An arginine at the start of a helix marked one edge of the binding site on the target, a phage head-tail joining protein from Ligilactobacillus. From there the site ran along the helix to a loop and a short strand. The binder was an antibody Fv, with VH and VL each numbered sequentially. No experiments stand behind these structures or binding outcomes; all are predictions.

Target sequence: MRISAIDVGNIVKTLDEFDNTNTFIMREIPQTILESKKLPFAQITFLGNSPFDYASNFKRGELSESQIDIYVKDNKTGEKLTNSVEKALKNSDFEVYFTDFSTNYEYDFQVLRFRVRRYQIIK

Starting design: VH: QVQLVQSGAEVKKPGASVKVSCKASGYIDDIELINWVRQAPGQGLEWMGDILIDDGETQYDKKFQGRVTMTRDTSISTAYMELSRLRSDDTAVYYCARNLINDPFSPDGVVWGQGTTVTVSS VL: DIQMTQSPSFLSASVGDRVTITCRASQGVLKGLAWYQQKPEKAPKRLIYAASKLVSGVPSRFSGSGSGTEFTLTISSLQPEDFATYYCQQLLLSPFTFGQGTKLEIK

In silico complex, binder last:
């Protein structure tokens, strides 16, 4: 079974704003990135797999979930990137099922959060 | 500098199995993905599958379903690809290729092994 | 599975020429595409990732473009060391398939 965060991170890195220097897949954001305040940057977190069983003794599937955290300087940039992320995921196997927008007061960043899921068949 | 060193060439009969090793040198502070790619004589590249070194999770091209097994031994920094029930059309050069998930374009981020020739003849 | 089709399969060109190689995906792959160079009896070398981004150390005469289903690799002025076989690979959805290759030979 593939960890969905890797595939989600690859999708995010297809956006012009992101590459391997500002996208952190299944790892902490480096302190140097936080302190530089060079925006935007993204973190992809694996949330886990949940059983998805429509027949109790039949072949099982699972929902694989990941979170996308995108750090931006202001709401205007956040709105543009929200549209870009949703468009990129629309052409993939992932469904966005949660979106949030908040402030990180320690560094005064605006934070977009997306939770995404994909149905996977257990082999 | 990171290098991938593969095991030596193999000659097998149809029905046998082969296990190719891929040893990485150097310490890596990132998530490692080892791909296995083969190339039949005079043909193009064919992706077979990959293994995530951190947890051993694999994915395979369905054409190799039931015949391929990818494993790793983190204590010796080595990945393995085993292909069973060999056929003559499995004759190819087998490559391992490592990607770092967070830094794939640095000089050490995308690295290929030298290749292992596997010949299957009756 | 996503099929990747390269065009042309074979190309003859002279040093100094501008060369364009195309890659078509059977379904959209966003910018999830890499380009590789392979010389005889050598392992492939990645040149381009994310359709257009140059791998560190690759000469700037190489460039990539495209999104979705149509992609190009361009070599702006061929050098003697550029005669090789070139492959595209989609990296969006497993299995991560390669194109059949484009062999670039000296005219």
């Amino acid at each position: 079974m593939r960890i969905s965060a890797i595939d989600v991170g690859n999708i995010v890195k297809t956006l012009d704003e992101f590459d391997n220097t500002n996208t952190f897949i299944m790892r902490e954001i480096p302190q140097t990135i936080l302190e530089s305040k060079k925006l935007p940057f993204a973190q992809i977190t694996f949330l886990g797999n949940s059983p998805f069983d429509y027949a109790s003794n039949f072949k099982r599937g699972e929902l694989s979930e990941s979170q996308i955290d995108i750090y931006v300087k202001d709401n205007k940039t956040g709105e543009k990137l929200t549209n870009s992320v949703e468009k990129a995921l629309k052409n993939s196997d992932f469904e966005v099922y949660f979106t949030d927008f908040s402030t990180n007061y320690e560094y005064d960043f605006q934070v977009l959060r997306f939770r995404v899921r994909r149905y996977q068949i257990i082999k | 500098q990171v290098q991938l060193v593969q095991s030596g060439a193999e000659v097998k009969k149809p029905g046998a199995s082969v296990k190719v090793s891929c040893k990485a040198s150097g310490y890596i502070d990132d998530i490692e993905l080892i791909n296995w790619v083969r190339q039949a004589p005079g043909q193009g590249l064919e992706w077979m599958g990959d293994i995530l070194i951190d947890d051993g999770e694999t994915q395979y091209d369905k054409k190799f379903q039931g015949r391929v097994t990818m494993t790793r031994d983190t204590s010796i920094s080595t990945a393995y690809m085993e292909l069973s029930r060999l056929r003559s059309d499995d004759t190819a050069v087998y490559y391992c290729a490592r990607n770092l998930i967070n830094d794939p374009f640095s000089p050490d981020g995308v690295v290929w092994g030298q290749g292992t020739t596997v010949t299957v003849s009756s | 599975d996503i099929q990747m089709t390269q065009s042309p399969s074979f190309l003859s060109a002279s040093v100094g020429d501008r060369v364009t190689i195309t890659c078509r995906a059977s379904q959209g792959v966003l910018k999830g595409l890499a380009w590789y160079q392979q010389k005889p009896e050598k392992a492939p070398k990645r040149l381009i990732y994310a359709a257009s981004k140059l791998v560190s150390g690759v000469p700037s005469r190489f460039s990539g473009s495209g999104s979705g289903t149509e992609f190009t690799l361009t070599i702006s002025s061929l050098q003697p060391e550029d005669f090789a076989t070139y492959y595209c690979q989609q990296l969006l959805l497993s299995p991560f398939t390669f194109g059949q290759g484009t062999k670039l030979e000296i005219k």

At the start, VH Ile31 lay against target Met26, VH Leu52 against Ile3 and Ile6, and CDR-H3 reached Lys13, Asn20, Ile25 and Arg27. VL met the target around Ile11, Thr14, Asp16 and Phe18. Each candidate was made from the best design so far, called the baseline, and compared with it.

## Candidate 1: VH I101V

With VH I101V, the predicted association with the target seemed to improve. Like isoleucine, the valine in CDR-H3 rested on target Ile25 and hydrogen-bonded to Lys13 through its backbone. Elsewhere, VH Glu57 gained contact with target Met1. The smaller side chain may have eased the fit, though its own contacts did not explain the gain. This became the baseline.

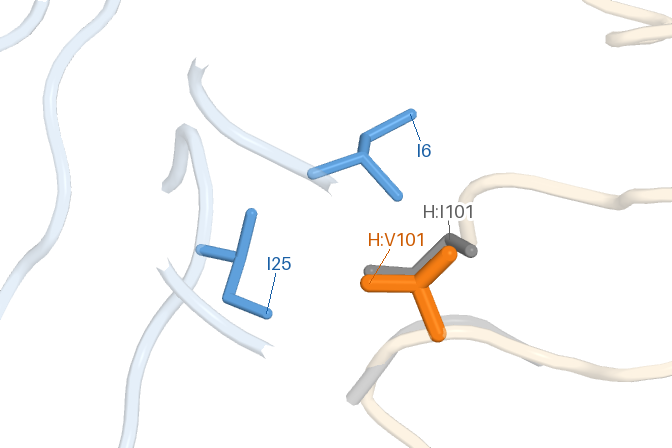
VH I101V, with the old side chain in gray, the new one in orange, and target Ile6 and Ile25 in blue. Throughout, dashed lines are the polar contacts of just the one model drawn; a bond that most other predictions lack is treated as absent in the text.

## Candidate 2: VH I31V

With VH I31V introduced, predicted affinity fell sharply. Ile31 in CDR-H1 had leaned on target Met26, whereas the valine variant could not be placed reliably on the target. Valine is only one carbon smaller, which suggests that this hydrophobic contact needed isoleucine's full reach. Ile31 stayed.

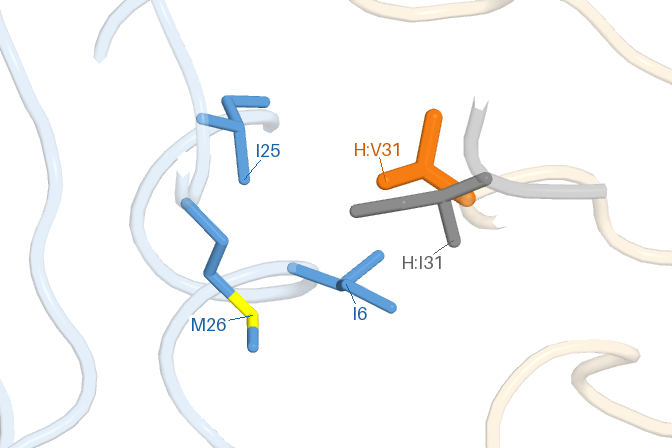
VH I31V laid onto the earlier design's pose, with target Ile6, Ile25 and Met26.

## Candidate 3: VH L52V

Introducing VH L52V gave much looser modelled binding. Leu52 in CDR-H2 had covered Ile3 and Ile6 on the target helix, and with valine no dependable complex emerged. A shorter side chain that branches next to the backbone probably could not span the gap to that nonpolar patch. The baseline was unchanged.

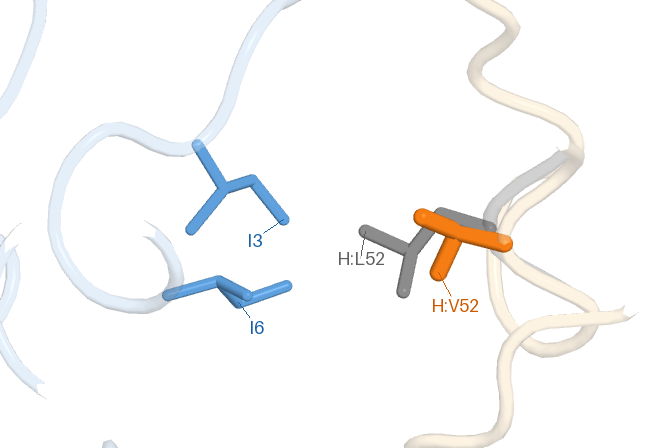
VH L52V beside target Ile3 and Ile6.

## Candidate 4: VL L93D

VL L93D rendered the binder far less potent in the predictions. Leu93 in CDR-L3 had only grazed the target's Asp93, which happens to share its number. The variant's position was uncertain, but placing one carboxylate near another would be expected to cause repulsion. Leucine was retained.

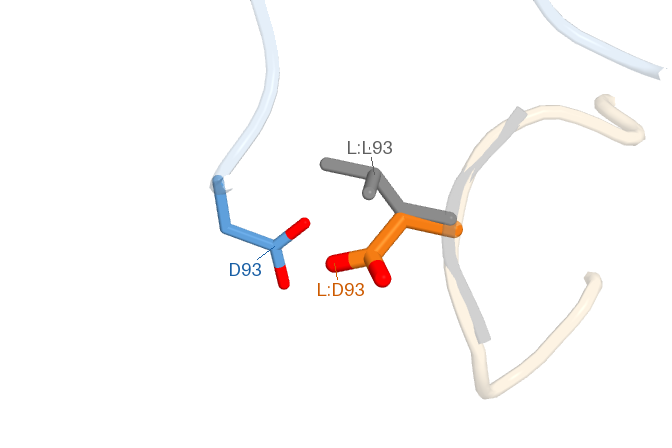
VL L93D laid onto the earlier design's pose, with target Asp93.

## Candidate 5: VH D103E, VH P104I and VL L91N

For the variant with VH D103E, VH P104I and VL L91N, binding was expected to be stronger than the baseline's. VH Asp103 had by now only brushed target Asn20; the longer glutamate lay against it and formed a hydrogen bond. VH Ile104 met target Phe24, a good hydrophobic partner, where proline had met Thr21. VL position 91 had no lasting target contact before or after.

CDR-H2 also changed partners. Target Arg2 exchanged its salt bridge with VH Asp50 for bridges with Asp54 and Asp55, and its contact with VH Gln59 for one with Leu52. VH Glu57 lost a hydrogen bond to the target's Met1 backbone. No single substitution could be credited, and all three entered the baseline.

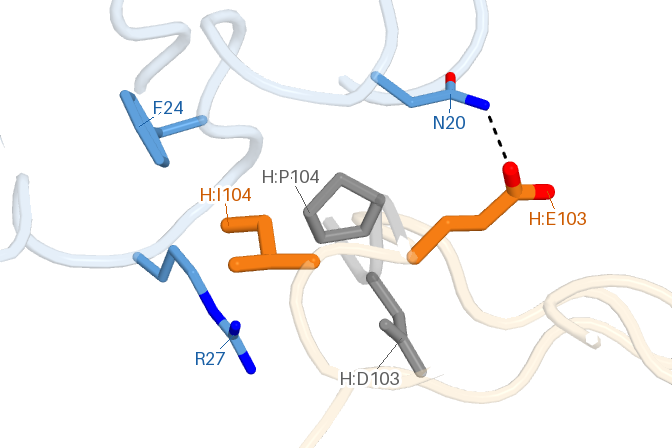
VH P104I and D103E with target Asn20, Phe24 and Arg27, the old binder laid onto the new pose.

## Candidate 6: VH D54Y

With VH D54Y in place, the binder plausibly bound worse, according to the prediction. Tyrosine settled on target Ile3 but gave up the aspartate's salt bridge to Arg2. VH Asp55 lost its bridge too, VH Leu52 left Arg2, and VH Gln59 left Ile3. The new nonpolar contact apparently did not repay the lost charge pairing, and Asp54 stayed.

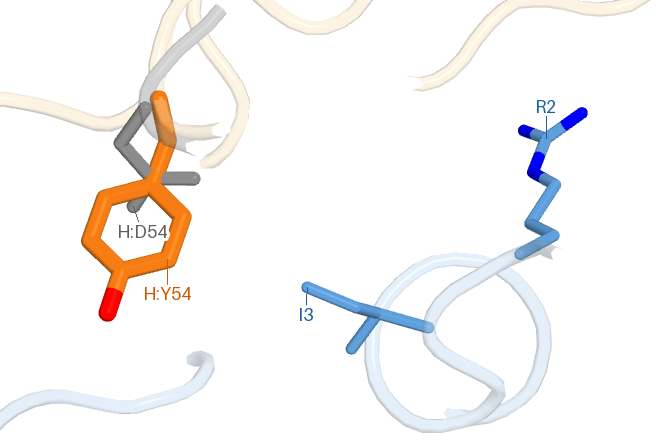
VH D54Y beside target Arg2 and Ile3.

## Candidate 7: VH D55Q, VH N102L and VL G32L

With VH D55Q, VH N102L and VL G32L, the computed association seemed to deteriorate greatly, leaving no trustworthy pose. Glutamine removed the charge that had paired VH Asp55 with target Arg2. Leucine could not supply the side-chain hydrogen bond from VH Asn102 to the target's Ile25 backbone. VL Gly32, just within reach of target Thr14, became much bulkier. Any of these could have contributed, and none was kept.

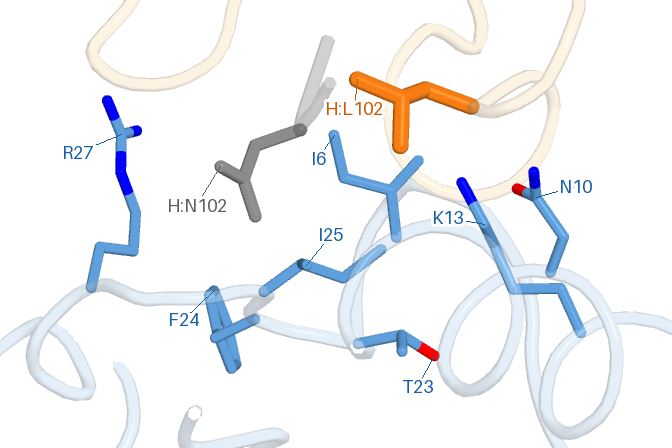
VH N102L laid onto the earlier design's pose, with target Ile6, Asn10, Lys13, Thr23, Phe24, Ile25 and Arg27.

## Candidate 8: VH V101K

With VH V101K introduced, modelled affinity dropped steeply. Val101 had nestled against target Ile6 and Ile25, where helix and strand meet, and the lysine variant found no convincing placement. Burying a long, charged side chain among isoleucines would likely cost it water without offering a counter-charge. Valine remained.

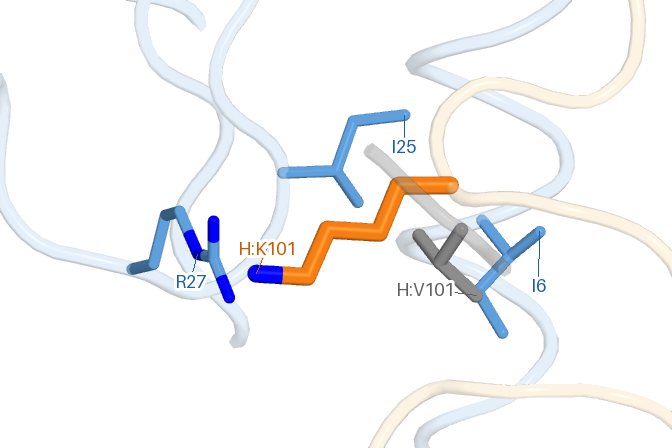
VH V101K laid onto the earlier design's pose, with target Ile6, Ile25 and Arg27.

## Candidate 9: VH D29F, V101I and E103P

Introducing VH D29F, V101I and E103P led to far looser predicted binding, with no well-defined complex. In the baseline, Asp29 had bonded through its backbone to target Arg27, Val101 had touched target Ile6 and Ile25, and Glu103 had bonded to target Asn20. Isoleucine had already fared worse than valine at 101, and proline may have distorted CDR-H3, but the effects could not be separated. The set was dropped.

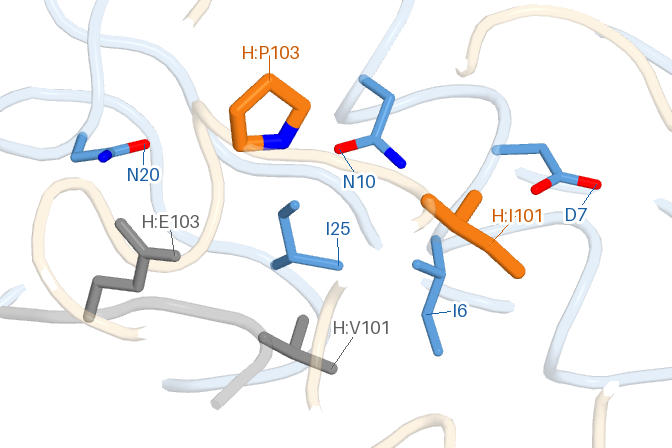
VH V101I and E103P laid onto the earlier design's pose, with target Ile6, Asp7, Asn10, Asn20 and Ile25.

## Candidate 10: VH P107D

VH P107D rendered the binder far more potent in the predictions. Neither residue held a steady contact with the target, so the effect was presumably indirect. VH Asn102 gained a backbone hydrogen bond to target Lys13, VH Phe105 came against Asn10, and VH Leu33 replaced Leu52 and Gln59 on target Ile3. VL Leu30 lost touch with target Ala88. Removing proline's backbone constraint may have let CDR-H3 seat itself better. This became the baseline.

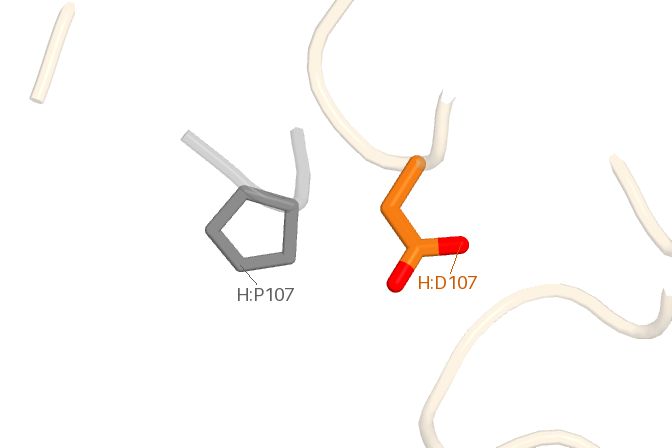
VH P107D, the old binder laid onto the new pose, with no target residue near enough to draw.

## Candidate 11: VH F105T

For the VH F105T variant, binding was expected to be much weaker than the baseline's. Phe105 had lain on target Asn10 and Lys13, with its backbone bonded to Asn20; threonine kept no regular contact. The binder shifted, VH Asn102 lost its bond to Lys13, and target Ile3 traded VH Leu33 for packing against CDR-H2. A small polar residue probably could not replace the ring's broad surface. Phe105 stayed.

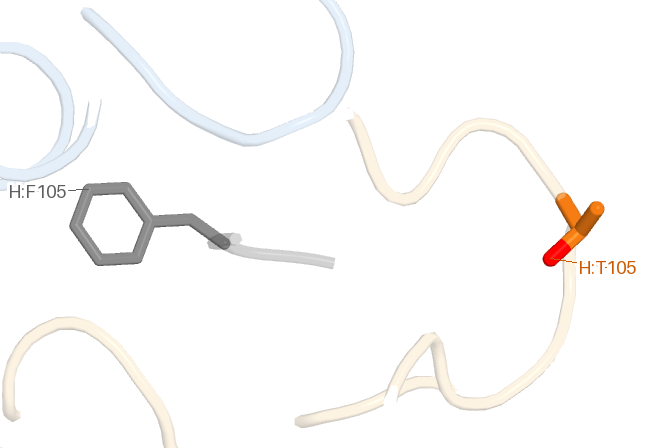
VH F105T, the old binder laid onto the new pose, with no target residue close enough to show.

## Candidate 12: VH N102V

With VH N102V in place, the modelled binder plausibly bound far worse. Asn102 had bonded to target Lys13 and the Ile25 backbone while resting against Ile25 and Arg27. Valine made only a backbone hydrogen bond to target Asn20, and VH Asp29 and Phe105 lost their backbone bonds to the target. An amide can pair with a strand's exposed backbone and a hydrocarbon cannot, which may also have mattered for leucine in candidate 7. Asparagine was kept.

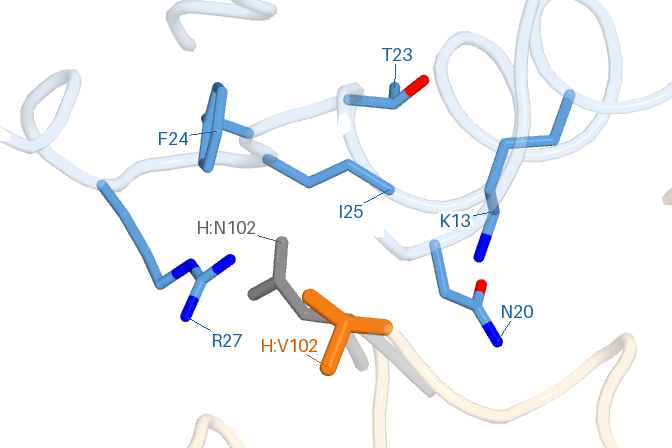
VH N102V with target Lys13, Asn20, Thr23, Phe24, Ile25 and Arg27.

## Candidate 13: VL F96T

With VL F96T, the predicted association seemed to hold. Phe96 in CDR-L3 had only skimmed target Asn10, and threonine made no persistent contact. The backbone bond to target Asn20 passed from VH Phe105 to Ile104, which also met target Lys13, while VL Leu92 lost its bond to Asn10. This ring appeared dispensable, but the baseline stood.

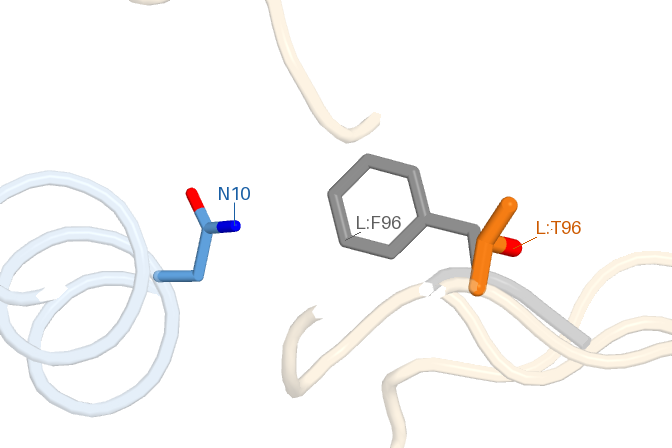
VL F96T beside target Asn10.

## Candidate 14: VH L52I

With VH L52I introduced, computed affinity held steady. Isoleucine touched target Arg2 and Ile6 just as leucine had, and VH Asp30 gained a salt bridge to target Arg27. Set beside the valine result on an earlier baseline, this suggested that size mattered more here than branching. Leucine remained.

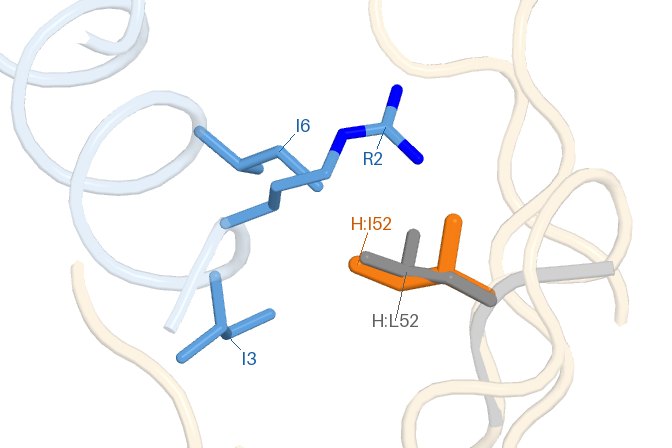
VH L52I with target Arg2, Ile3 and Ile6.

## Candidate 15: VH D55W

Introducing VH D55W left predicted binding about level. Tryptophan lay on target Met26 instead of pairing with Arg2, and VH Asp54 lost its bridge to Arg2 as well. VH Leu52 moved from Arg2 to Ile3, which VH Leu33 left. Meanwhile VH Gln59 met Arg2, and VH Asp30 paired with target Arg27. Aromatic rings suit methionine, so the gains may have offset the losses. The substitution was not carried forward.

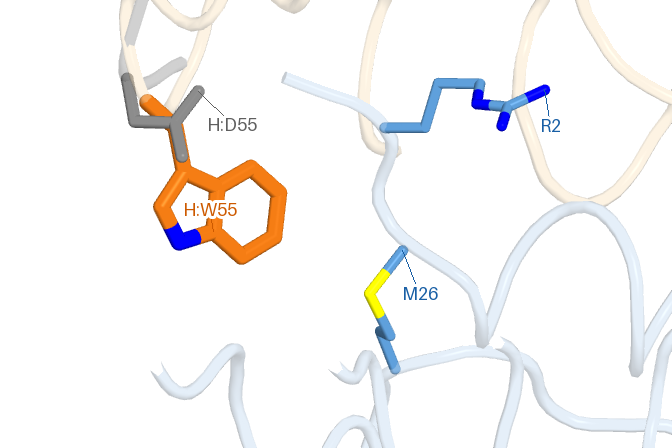
VH D55W with target Arg2 and Met26.

## Candidate 16: VH F105Y

VH F105Y rendered the modelled binder much less potent. Tyrosine kept none of phenylalanine's contacts with target Asn10, Lys13 and Asn20. The pose moved, rearranging around target Ile3 as it had with threonine, and VH Asp29 lost its bond to target Arg27. A ring alone was apparently not enough; the hydroxyl may have lacked room or a partner. Phe105 again stayed.

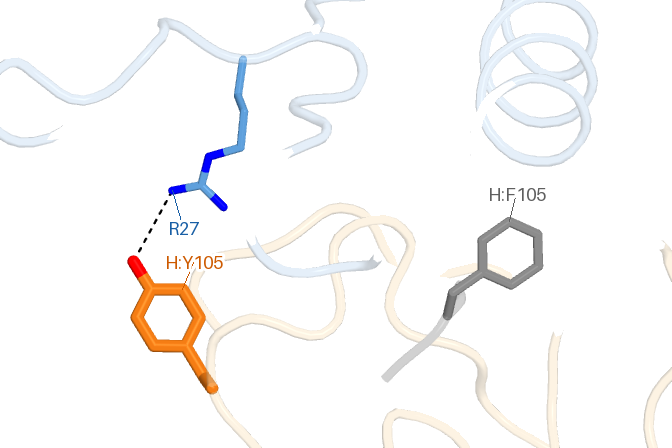
VH F105Y with target Arg27, the old binder laid onto the new pose.

## Candidate 17: VH D30E, T58S and E103D

For the variant with VH D30E, T58S and E103D, binding was expected to be weaker than the baseline's. Old and new residues alike made only glancing contact: position 30 with target Arg27, 58 with Met1, and 103 with Lys13 and Asn20. VH Asp29 lost its backbone bond to Arg27, but the contacts did not reveal which substitution was responsible. None was adopted.

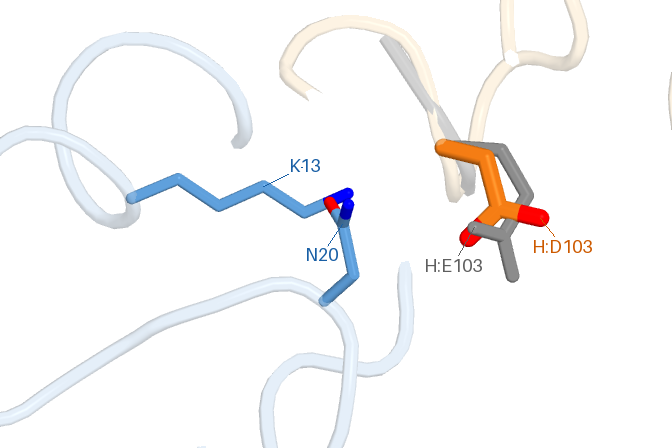
VH E103D beside target Lys13 and Asn20.

## The resulting design

Candidate 10 ranked best overall and was predicted to bind far better than the start, with a confidently modelled interface. It carried VH I101V, D103E, P104I and P107D, together with VL L91N.

Final design: VH: QVQLVQSGAEVKKPGASVKVSCKASGYIDDIELINWVRQAPGQGLEWMGDILIDDGETQYDKKFQGRVTMTRDTSISTAYMELSRLRSDDTAVYYCARNLVNEIFSDDGVVWGQGTTVTVSS VL: DIQMTQSPSFLSASVGDRVTITCRASQGVLKGLAWYQQKPEKAPKRLIYAASKLVSGVPSRFSGSGSGTEFTLTISSLQPEDFATYYCQQNLLSPFTFGQGTKLEIK

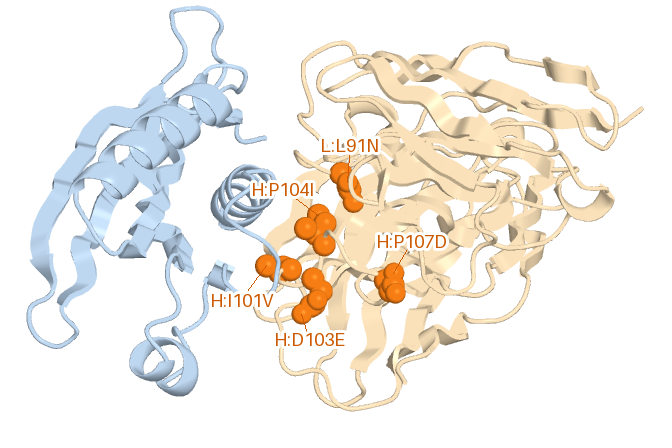
The whole final complex, with the target in pale blue, the binder in pale orange, and side chains that differ from the start as orange spheres.

The predictions favored a CDR-H3 fitted closely to the target's helix and strand. That meant a compact hydrophobe at VH 101 for target Ile6 and Ile25, asparagine at VH 102 for the Ile25 backbone, and phenylalanine at VH 105 over target Asn10 and Lys13. Aspartate was preferred to proline at VH 107, even without steady target contact.

Around that core, they favored hydrophobes larger than valine at VH 31 and 52, facing target Met26 and Ile6 respectively. Acidic residues at VH 54 and 55 suited target Arg2, although tryptophan at 55 did about as well. VL Leu30, Leu92, Leu93 and Ser94 lined the target helix, but only Leu93 was varied.

The changes to avoid, by these predictions, were shortening VH 31 or 52, placing lysine at VH 101 or aspartate at VL 93, trading VH Asp54 for tyrosine, removing the amide at VH 102, and replacing VH Phe105 with threonine or even tyrosine.